The starting design is a 119-residue nanobody modelled against small ribosomal subunit protein uS8 from Anaeromyxobacter sp., which it meets with all three CDRs and part of its framework. All structures and binding effects here are computed, not measured at the bench.

Target: MSFTDPIGDMLTRIRNASSARHEKVLVPASRLKVRIAEVLREEGFIKDFVLHEDGVQGAITIVLKYSADREPAISDIKRVSKPGLRRYVATDSIPRVLNGMGVAILSTSKGVMVDREARKQKVGGELICTVW

Starting design: QGQLVESGGGLVQPGGSLRLSCADAGSSFRSREKAWYRQAPGKERELVARIRPDDYTYYADFVKGRFTISRDNAKSTLYLQMNSLKPEDTAMYYCARISIRGGTSFVYWGQGTRVTVSA

In silico complex, binder last:
Amino acid sequence: MSFTDPIGDMLTRIRNASSARHEKVLVPASRLKVRIAEVLREEGFIKDFVLHEDGVQGAITIVLKYSADREPAISDIKRVSKPGLRRYVATDSIPRVLNGMGVAILSTSKGVMVDREARKQKVGGELICTVW
Amino acid sequence: QGQLVESGGGLVQPGGSLRLSCADAGSSFRSREKAWYRQAPGKERELVARIRPDDYTYYADFVKGRFTISRDNAKSTLYLQMNSLKPEDTAMYYCARISIRGGTSFVYWGQGTRVTVSA
């Protein structure tokens, strides 16, 4: 299978749709993608998402978020850990994104969470992406 | 290049209130994430609150319920209303925003305003 980075694909679709000022973006579903969408919603980067389970693969519709001036809530979103080069960090090595104005999203033994929550729970994990 | 100028700091008693202001000297104040940070003596600068252009707000755990971040786009001014102040809130308070130069993002800081909470 030459399907190399489904998470990178999700993030690219979000970034492209946000730049084009689209209202929604559709991505193929997975448990990890749903957990990422939950974190993005909780952190205010997306308005909402809807999981559609009535297909062979399932899908997530992500409802994008904009200011009154039509500026996207997401300014940048970058994939960090990749299937070909995984990036893991200990609790004390979790980066700060723009001094805390952005977030890093991690996959940890206690779930998918942002950098500040990982520090609070004293867990490290795989550094999935940064968002601001 | 706007400048960030904080004001409103001072000496207050525990339980008191202050309202900090941050003027951005630029002609447009709408499209960038803004924040308040603080730095107590001997400590690292820490995030207090932030607000995005879509009015999404975040508050550090130590601040919840006592402080409110807001902005007035017409006046190009960011605010921090601080109520129920405690001695541990004593710090230099900084206004900050994200700036982009040559494709590189960085935090642009104001000069700071001092808040002292003591009897």

Numbering is sequential along each chain. The binder's CDR3 and framework Tyr37 cover a largely hydrophobic target patch formed by Leu98, Asn99, Met101 and Trp132, while CDR2 lies against target Glu42 to Phe45 and Arg116. Binder Arg30, Asp54 and Asp61 form salt bridges with target Asp69, Lys65 and Lys120, respectively. Each mutant is made from and compared with the current lead, initially this design.

## Mutant 1: R50K

Q: Would R50K change predicted binding?

A: Yes, it becomes far weaker. In CDR2, Arg50 forms a salt bridge with target Glu43, rests against Met101 and hydrogen-bonds to the Gly100 and Met101 backbone. Lysine yields no reliable binding arrangement, suggesting that positive charge alone is insufficient here.

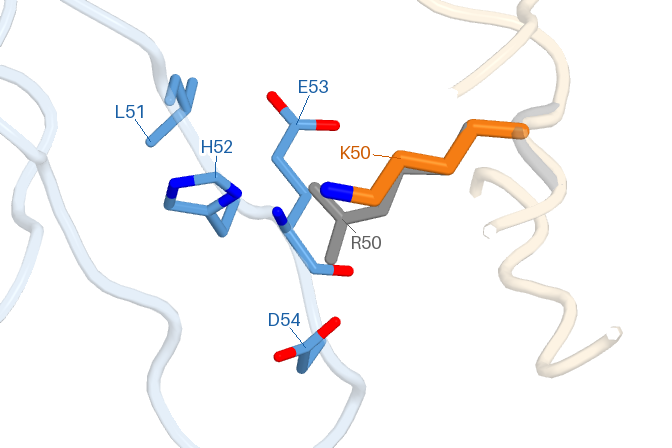
R50K, with the old binder overlaid on the new pose, shows the old side chain in gray, the new in orange and target Leu51 to Asp54 in blue. Here and below, any dashes link polar atoms that lie close in one sampled model; a bond that most other predictions lack is treated as absent in the text.

## Mutant 2: Y56K

Q: Is Y56K bad news for predicted binding?

A: Yes, very bad. Tyr56 in CDR2 lies over target Glu43 and Gly44 and hydrogen-bonds to the Glu42 and Glu43 backbone. The mutant cannot be placed confidently, perhaps because flexible lysine lacks the ring's flat surface.

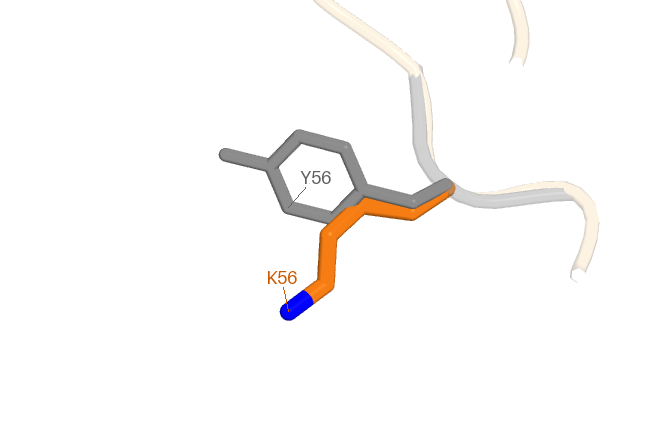
Y56K is shown with the old binder overlaid on the new pose.

## Mutant 3: I98M

Q: Does I98M make a better or a worse predicted binder?

A: Neither; it stays comparable, and isoleucine is retained. Ile98 in CDR3 touches target Leu98, Met101 and Trp132, whereas methionine keeps only Leu98. Binder Arg30 also loses its salt bridge, but a new hydrogen bond from binder Ser105 to target Trp132 may compensate.

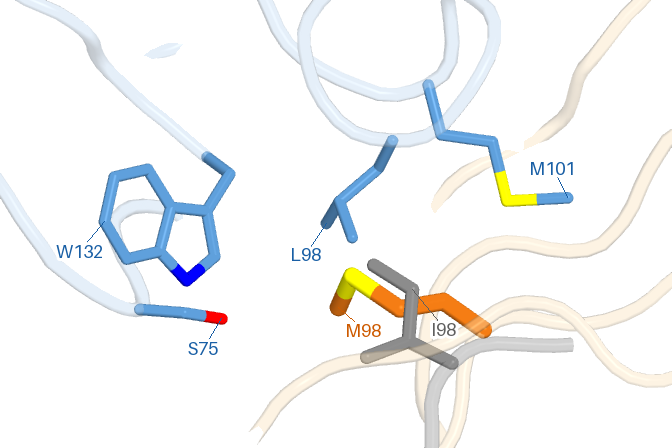
I98M is shown with target Ser75, Leu98, Met101 and Trp132.

## Mutant 4: Y58E

Q: Is the Y58E mutant predicted to bind more strongly?

A: No, it appears to bind far more weakly. Tyr58 in CDR2 leans on target Arg116 and hydrogen-bonds to it. Glutamate could in principle pair with arginine, yet no convincing complex emerges, so the ring probably matters.

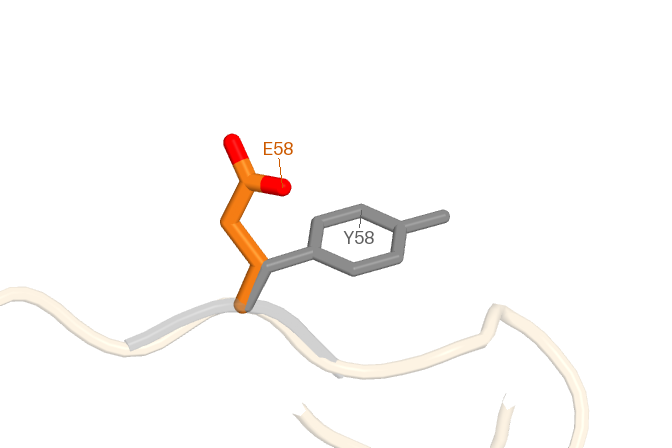
Y58E is shown with the old binder overlaid on the new pose.

## Mutant 5: A96F

Q: Does A96F help the binder stick?

A: No, predicted binding is far worse. Ala96, at the base of CDR3, only grazes target Met101. Phenylalanine leaves the docking uncertain, plausibly because there is no room for its ring.

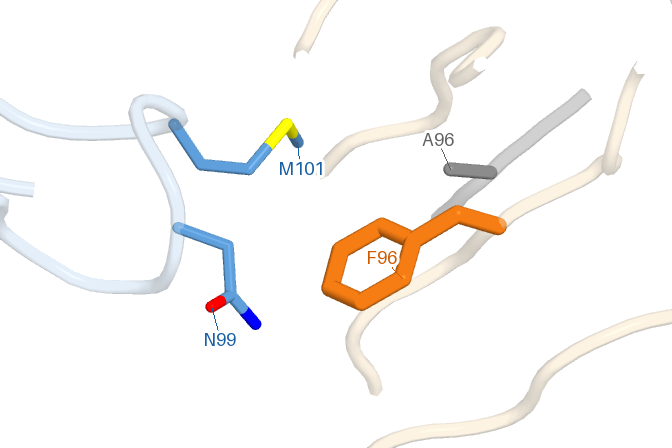
A96F is shown with target Asn99 and Met101.

## Mutant 6: I98V

Q: How would I98V change the interaction?

A: It is predicted to strengthen it slightly, and this mutant becomes the current lead. Valine keeps isoleucine's contacts with target Leu98, Met101 and Trp132. The contacts do not explain the gain, though a smaller side chain may fit more comfortably.

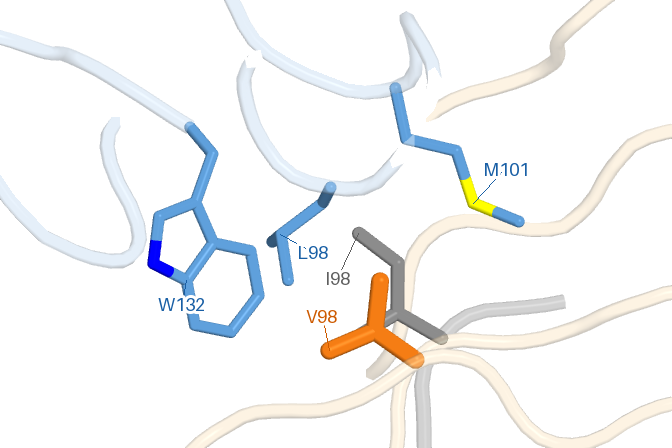
I98V is shown with target Leu98, Met101 and Trp132.

## Mutant 7: V107Y

Q: Would the V107Y mutant bind any differently from the current lead?

A: Yes, far more weakly, by prediction. Val107 in CDR3 nestles against target Leu98, Asn99 and Met101. Tyrosine gives no dependable complex and is probably too bulky to sit beside this loop.

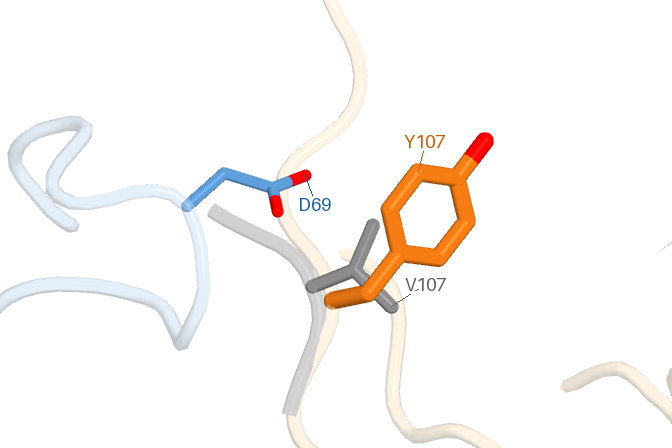
V107Y is shown in an overlay with target Asp69.

## Mutant 8: R52M

Q: Does R52M hurt predicted binding?

A: Yes, severely. Arg52 in CDR2 hydrogen-bonds to the backbone of target Glu43 and lies against Phe45. Methionine's side chain cannot donate that bond, which may be why the mutant finds no clear placement.

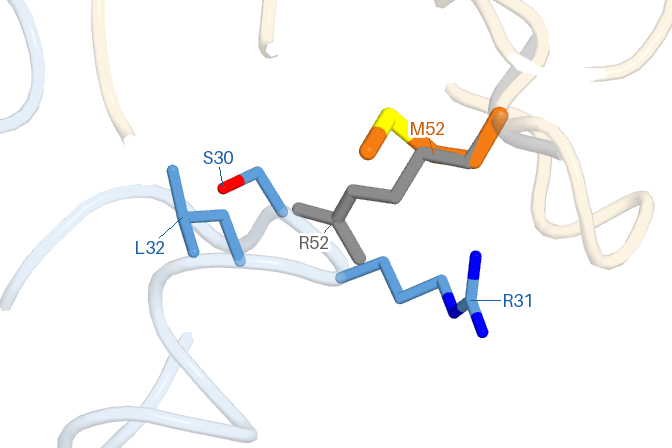
R52M is shown in an overlay with target Ser30, Arg31 and Leu32.

## Mutant 9: V98Y

Q: Does V98Y give a better or a worse binder?

A: A far worse one is predicted. Binder Val98 fits among target Leu98, Met101 and Trp132, while tyrosine produces no trustworthy arrangement. A site that accepts valine, isoleucine and methionine may be too tight for a rigid ring.

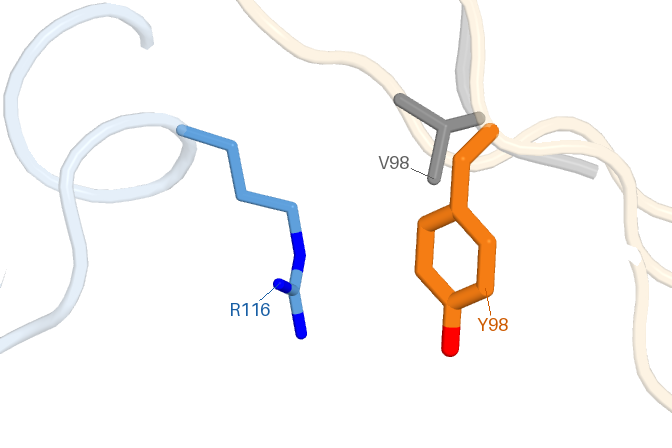
V98Y is shown in an overlay with target Arg116.

## Mutant 10: D54Q

Q: Is the D54Q mutant predicted to bind more strongly?

A: No, it appears comparable and is not kept. Asp54 in CDR2 pairs with target Lys65 and touches Ser67. Glutamine loses the salt bridge but still touches both, reaches Tyr66 and Ala73, and hydrogen-bonds to the Glu71 backbone. With other contacts also shifting, the trade seems even.

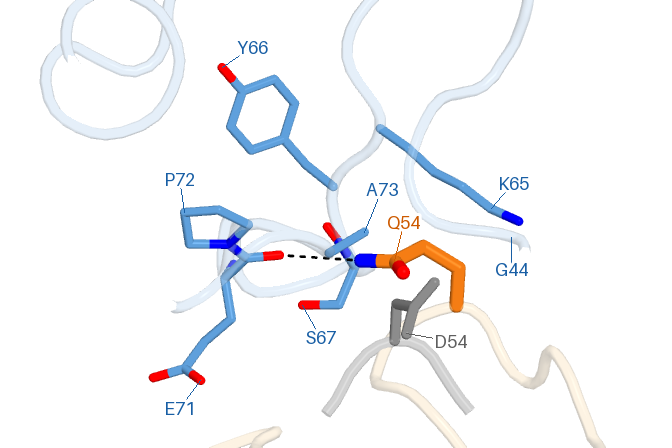
D54Q is shown with target Lys65, Tyr66, Ser67, Glu71 and Ala73.

## Mutant 11: F106I

Q: Does F106I make the binder stick better?

A: No, it makes predicted binding worse. Phe106 in CDR3 merely brushes target Leu98, and isoleucine makes no lasting contact. Neighbouring binder Val107 loses touch with target Asn99, so the ring may help shape CDR3.

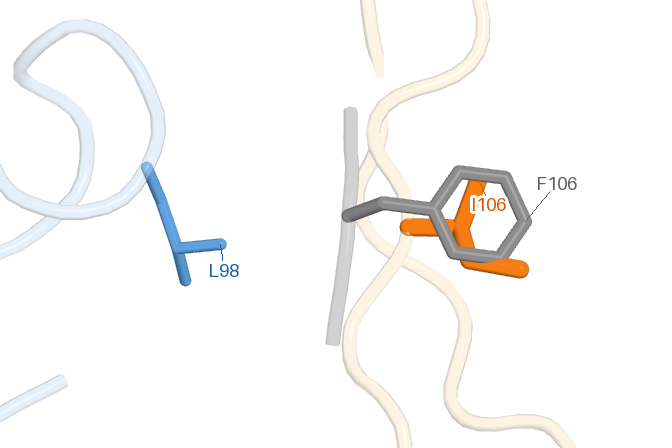
F106I is shown with target Leu98.

## Mutant 12: R32I

Q: How would R32I change the interaction?

A: It is expected to weaken it greatly. Arg32 in CDR1 lies against target Trp132, and with isoleucine the binder's position becomes uncertain. Arginine's long, cationic side chain suits an aromatic surface in a way isoleucine probably cannot match.

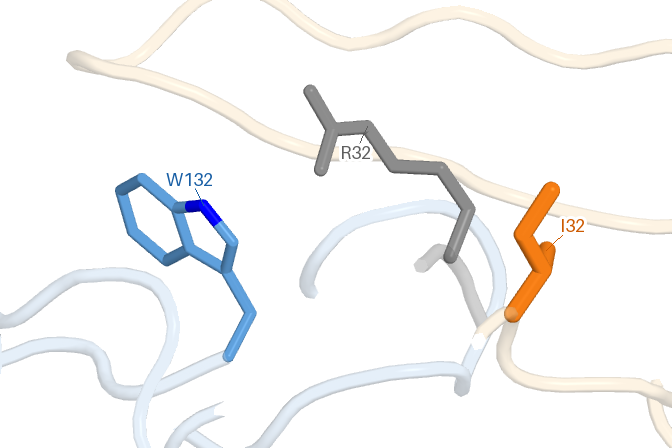
R32I is shown with target Trp132.

## Mutant 13: S105A

Q: Would S105A change predicted binding?

A: Yes, it becomes far stronger, and S105A joins I98V in the current lead. At this CDR3 position, both serine and alanine touch target Leu98 and Trp132. Removing the hydroxyl likely avoids burying a polar group against hydrophobic side chains. Binder Ser31 also gains contact with target Glu71.

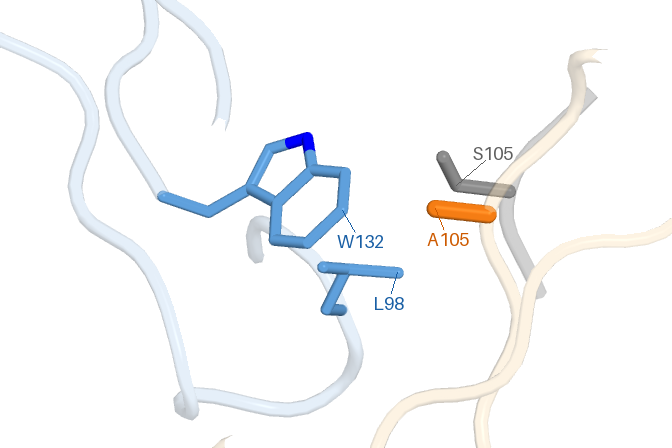
S105A is shown with target Leu98 and Trp132.

## Mutant 14: E33V

Q: Is E33V bad news for predicted binding?

A: No, neither good nor bad, and glutamate stays. Both side chains reach target Met101 from CDR1, suggesting that this contact needs no charge. Binder Asp54 loses some packing against target Lys65 without evident cost.

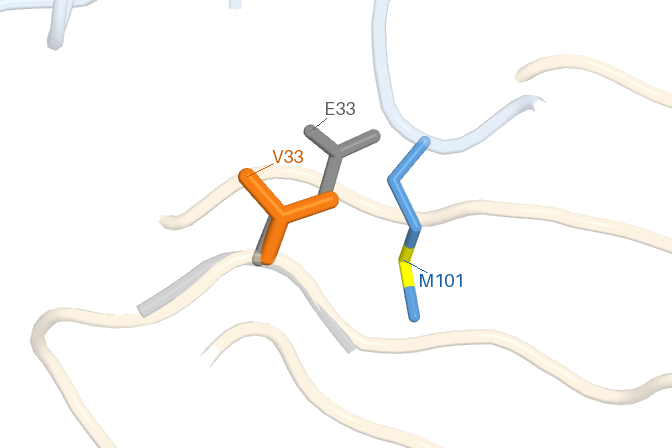
E33V is shown with target Met101.

## Mutant 15: T104E

Q: Does T104E make a better or a worse predicted binder?

A: Neither, so the current lead stands. Neither threonine nor glutamate at this CDR3 position touches the target consistently, which probably explains the tolerance. Elsewhere, binder Glu33 shifts from target Met101 to Ser75 and Trp132.

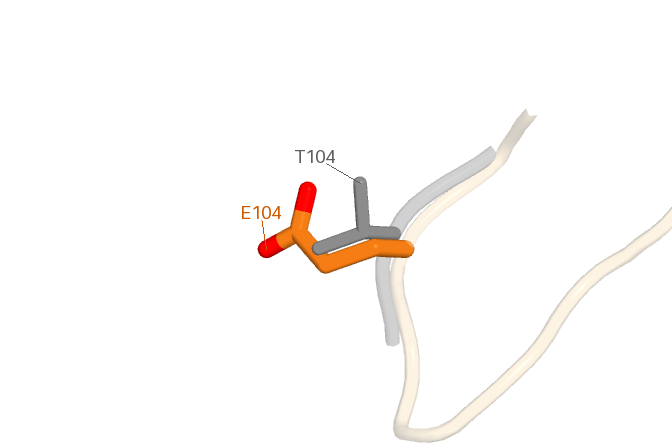
T104E is shown with no target residue close enough to draw.

## Mutant 16: R50H

Q: Is the R50H mutant predicted to bind more strongly?

A: Yes, slightly, and the mutation is carried forward. Histidine stays against target Met101 but gives up arginine's salt bridge and backbone hydrogen bonds. Binder Tyr37 gains a hydrogen bond to the target Leu98 backbone, and binder Leu47 meets target Gly100. Being flat and mostly neutral, histidine may preserve packing while easing repulsion from target Arg116; lysine has neither property.

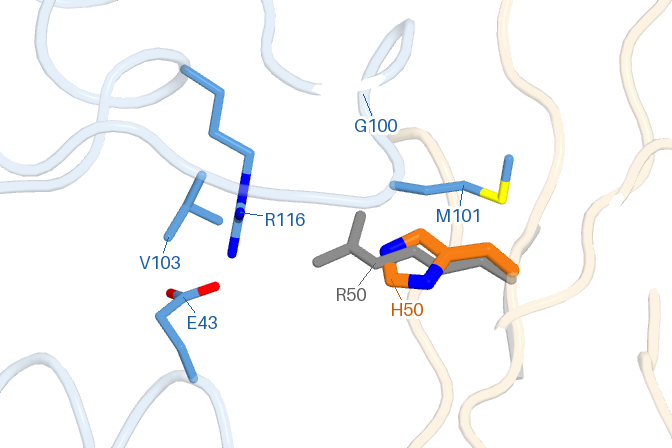
R50H is shown with target Glu43, Gly100, Met101, Val103 and Arg116.

## Mutant 17: V98F

Q: Does V98F help the binder stick?

A: No, predicted binding is far worse. Phenylalanine still touches target Leu98, Met101 and Trp132, but binder Arg30 loses its salt bridge and Tyr37 its newest hydrogen bond. Binder Arg32 gains a salt bridge to target Glu71 while approaching the like charge of target Arg21. As with tyrosine, bulk probably disturbs the fit.

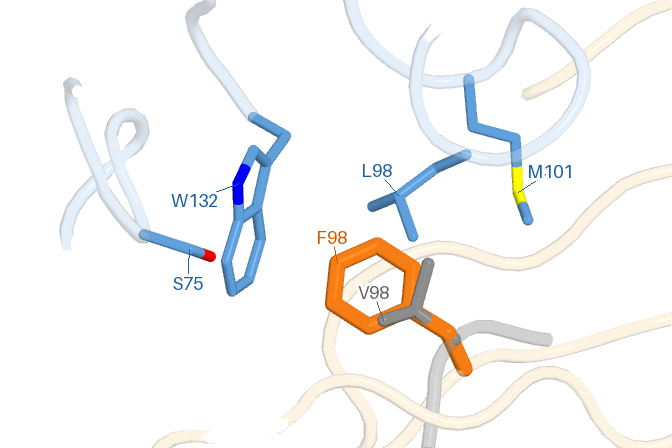
V98F is shown with target Ser75, Leu98, Met101 and Trp132.

## Mutant 18: K34I

Q: How would K34I change the modelled interaction?

A: It likely wouldn't change its strength, and lysine stays. Either CDR1 side chain only skims target Met101. Binder Tyr56 gains hydrogen bonds to the target Glu42 and Glu43 backbone, while binder Tyr37 loses its bond to target Leu98.

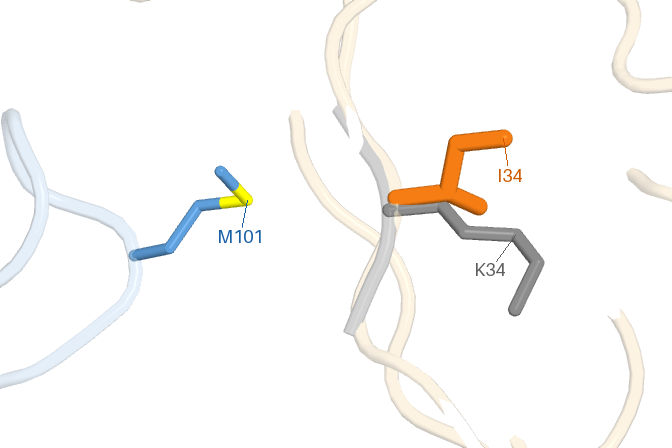
K34I is shown with target Met101.

## What this target wants

The best design overall carries R50H, I98V and S105A. It is predicted to bind far better than the start, with a confidently modelled interface.

Final design: QGQLVESGGGLVQPGGSLRLSCADAGSSFRSREKAWYRQAPGKERELVAHIRPDDYTYYADFVKGRFTISRDNAKSTLYLQMNSLKPEDTAMYYCARVSIRGGTAFVYWGQGTRVTVSA

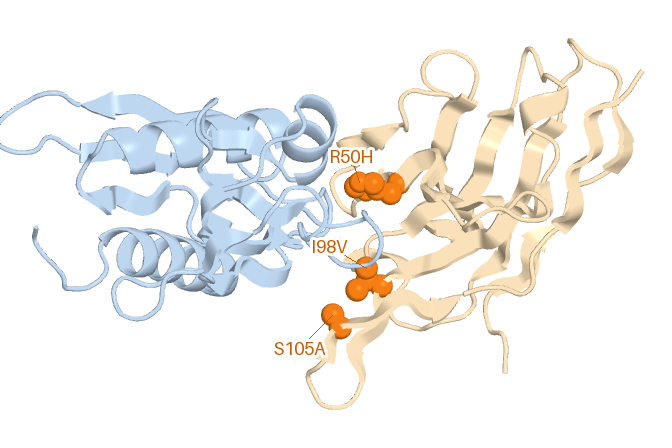
The final complex shows the target in pale blue, the binder in pale orange and the side chains changed by R50H, I98V and S105A as orange spheres.

The predictions favor small hydrophobic side chains against target Leu98, Met101 and Trp132. Binder Val98, Ala105 and Val107 fill that role, with alanine at 105 giving the largest gain. Nearby, they favor keeping binder Arg32 against the tryptophan and Phe106 as a likely support for CDR3.

In CDR2, they favor Arg52 as a hydrogen-bond donor to the target backbone, Tyr56 over target Glu43 and Gly44, and Tyr58 against target Arg116. At binder position 50, histidine slightly outperforms arginine, so that salt bridge appears dispensable. Binder positions 33, 34, 54 and 104 each tolerate the one substitution tried.

The predictions argue against aromatic rings at binder positions 96, 98 and 107, lysine at 50, and replacing Tyr56 or Tyr58 with a charged residue, even when the target offers an opposite charge nearby.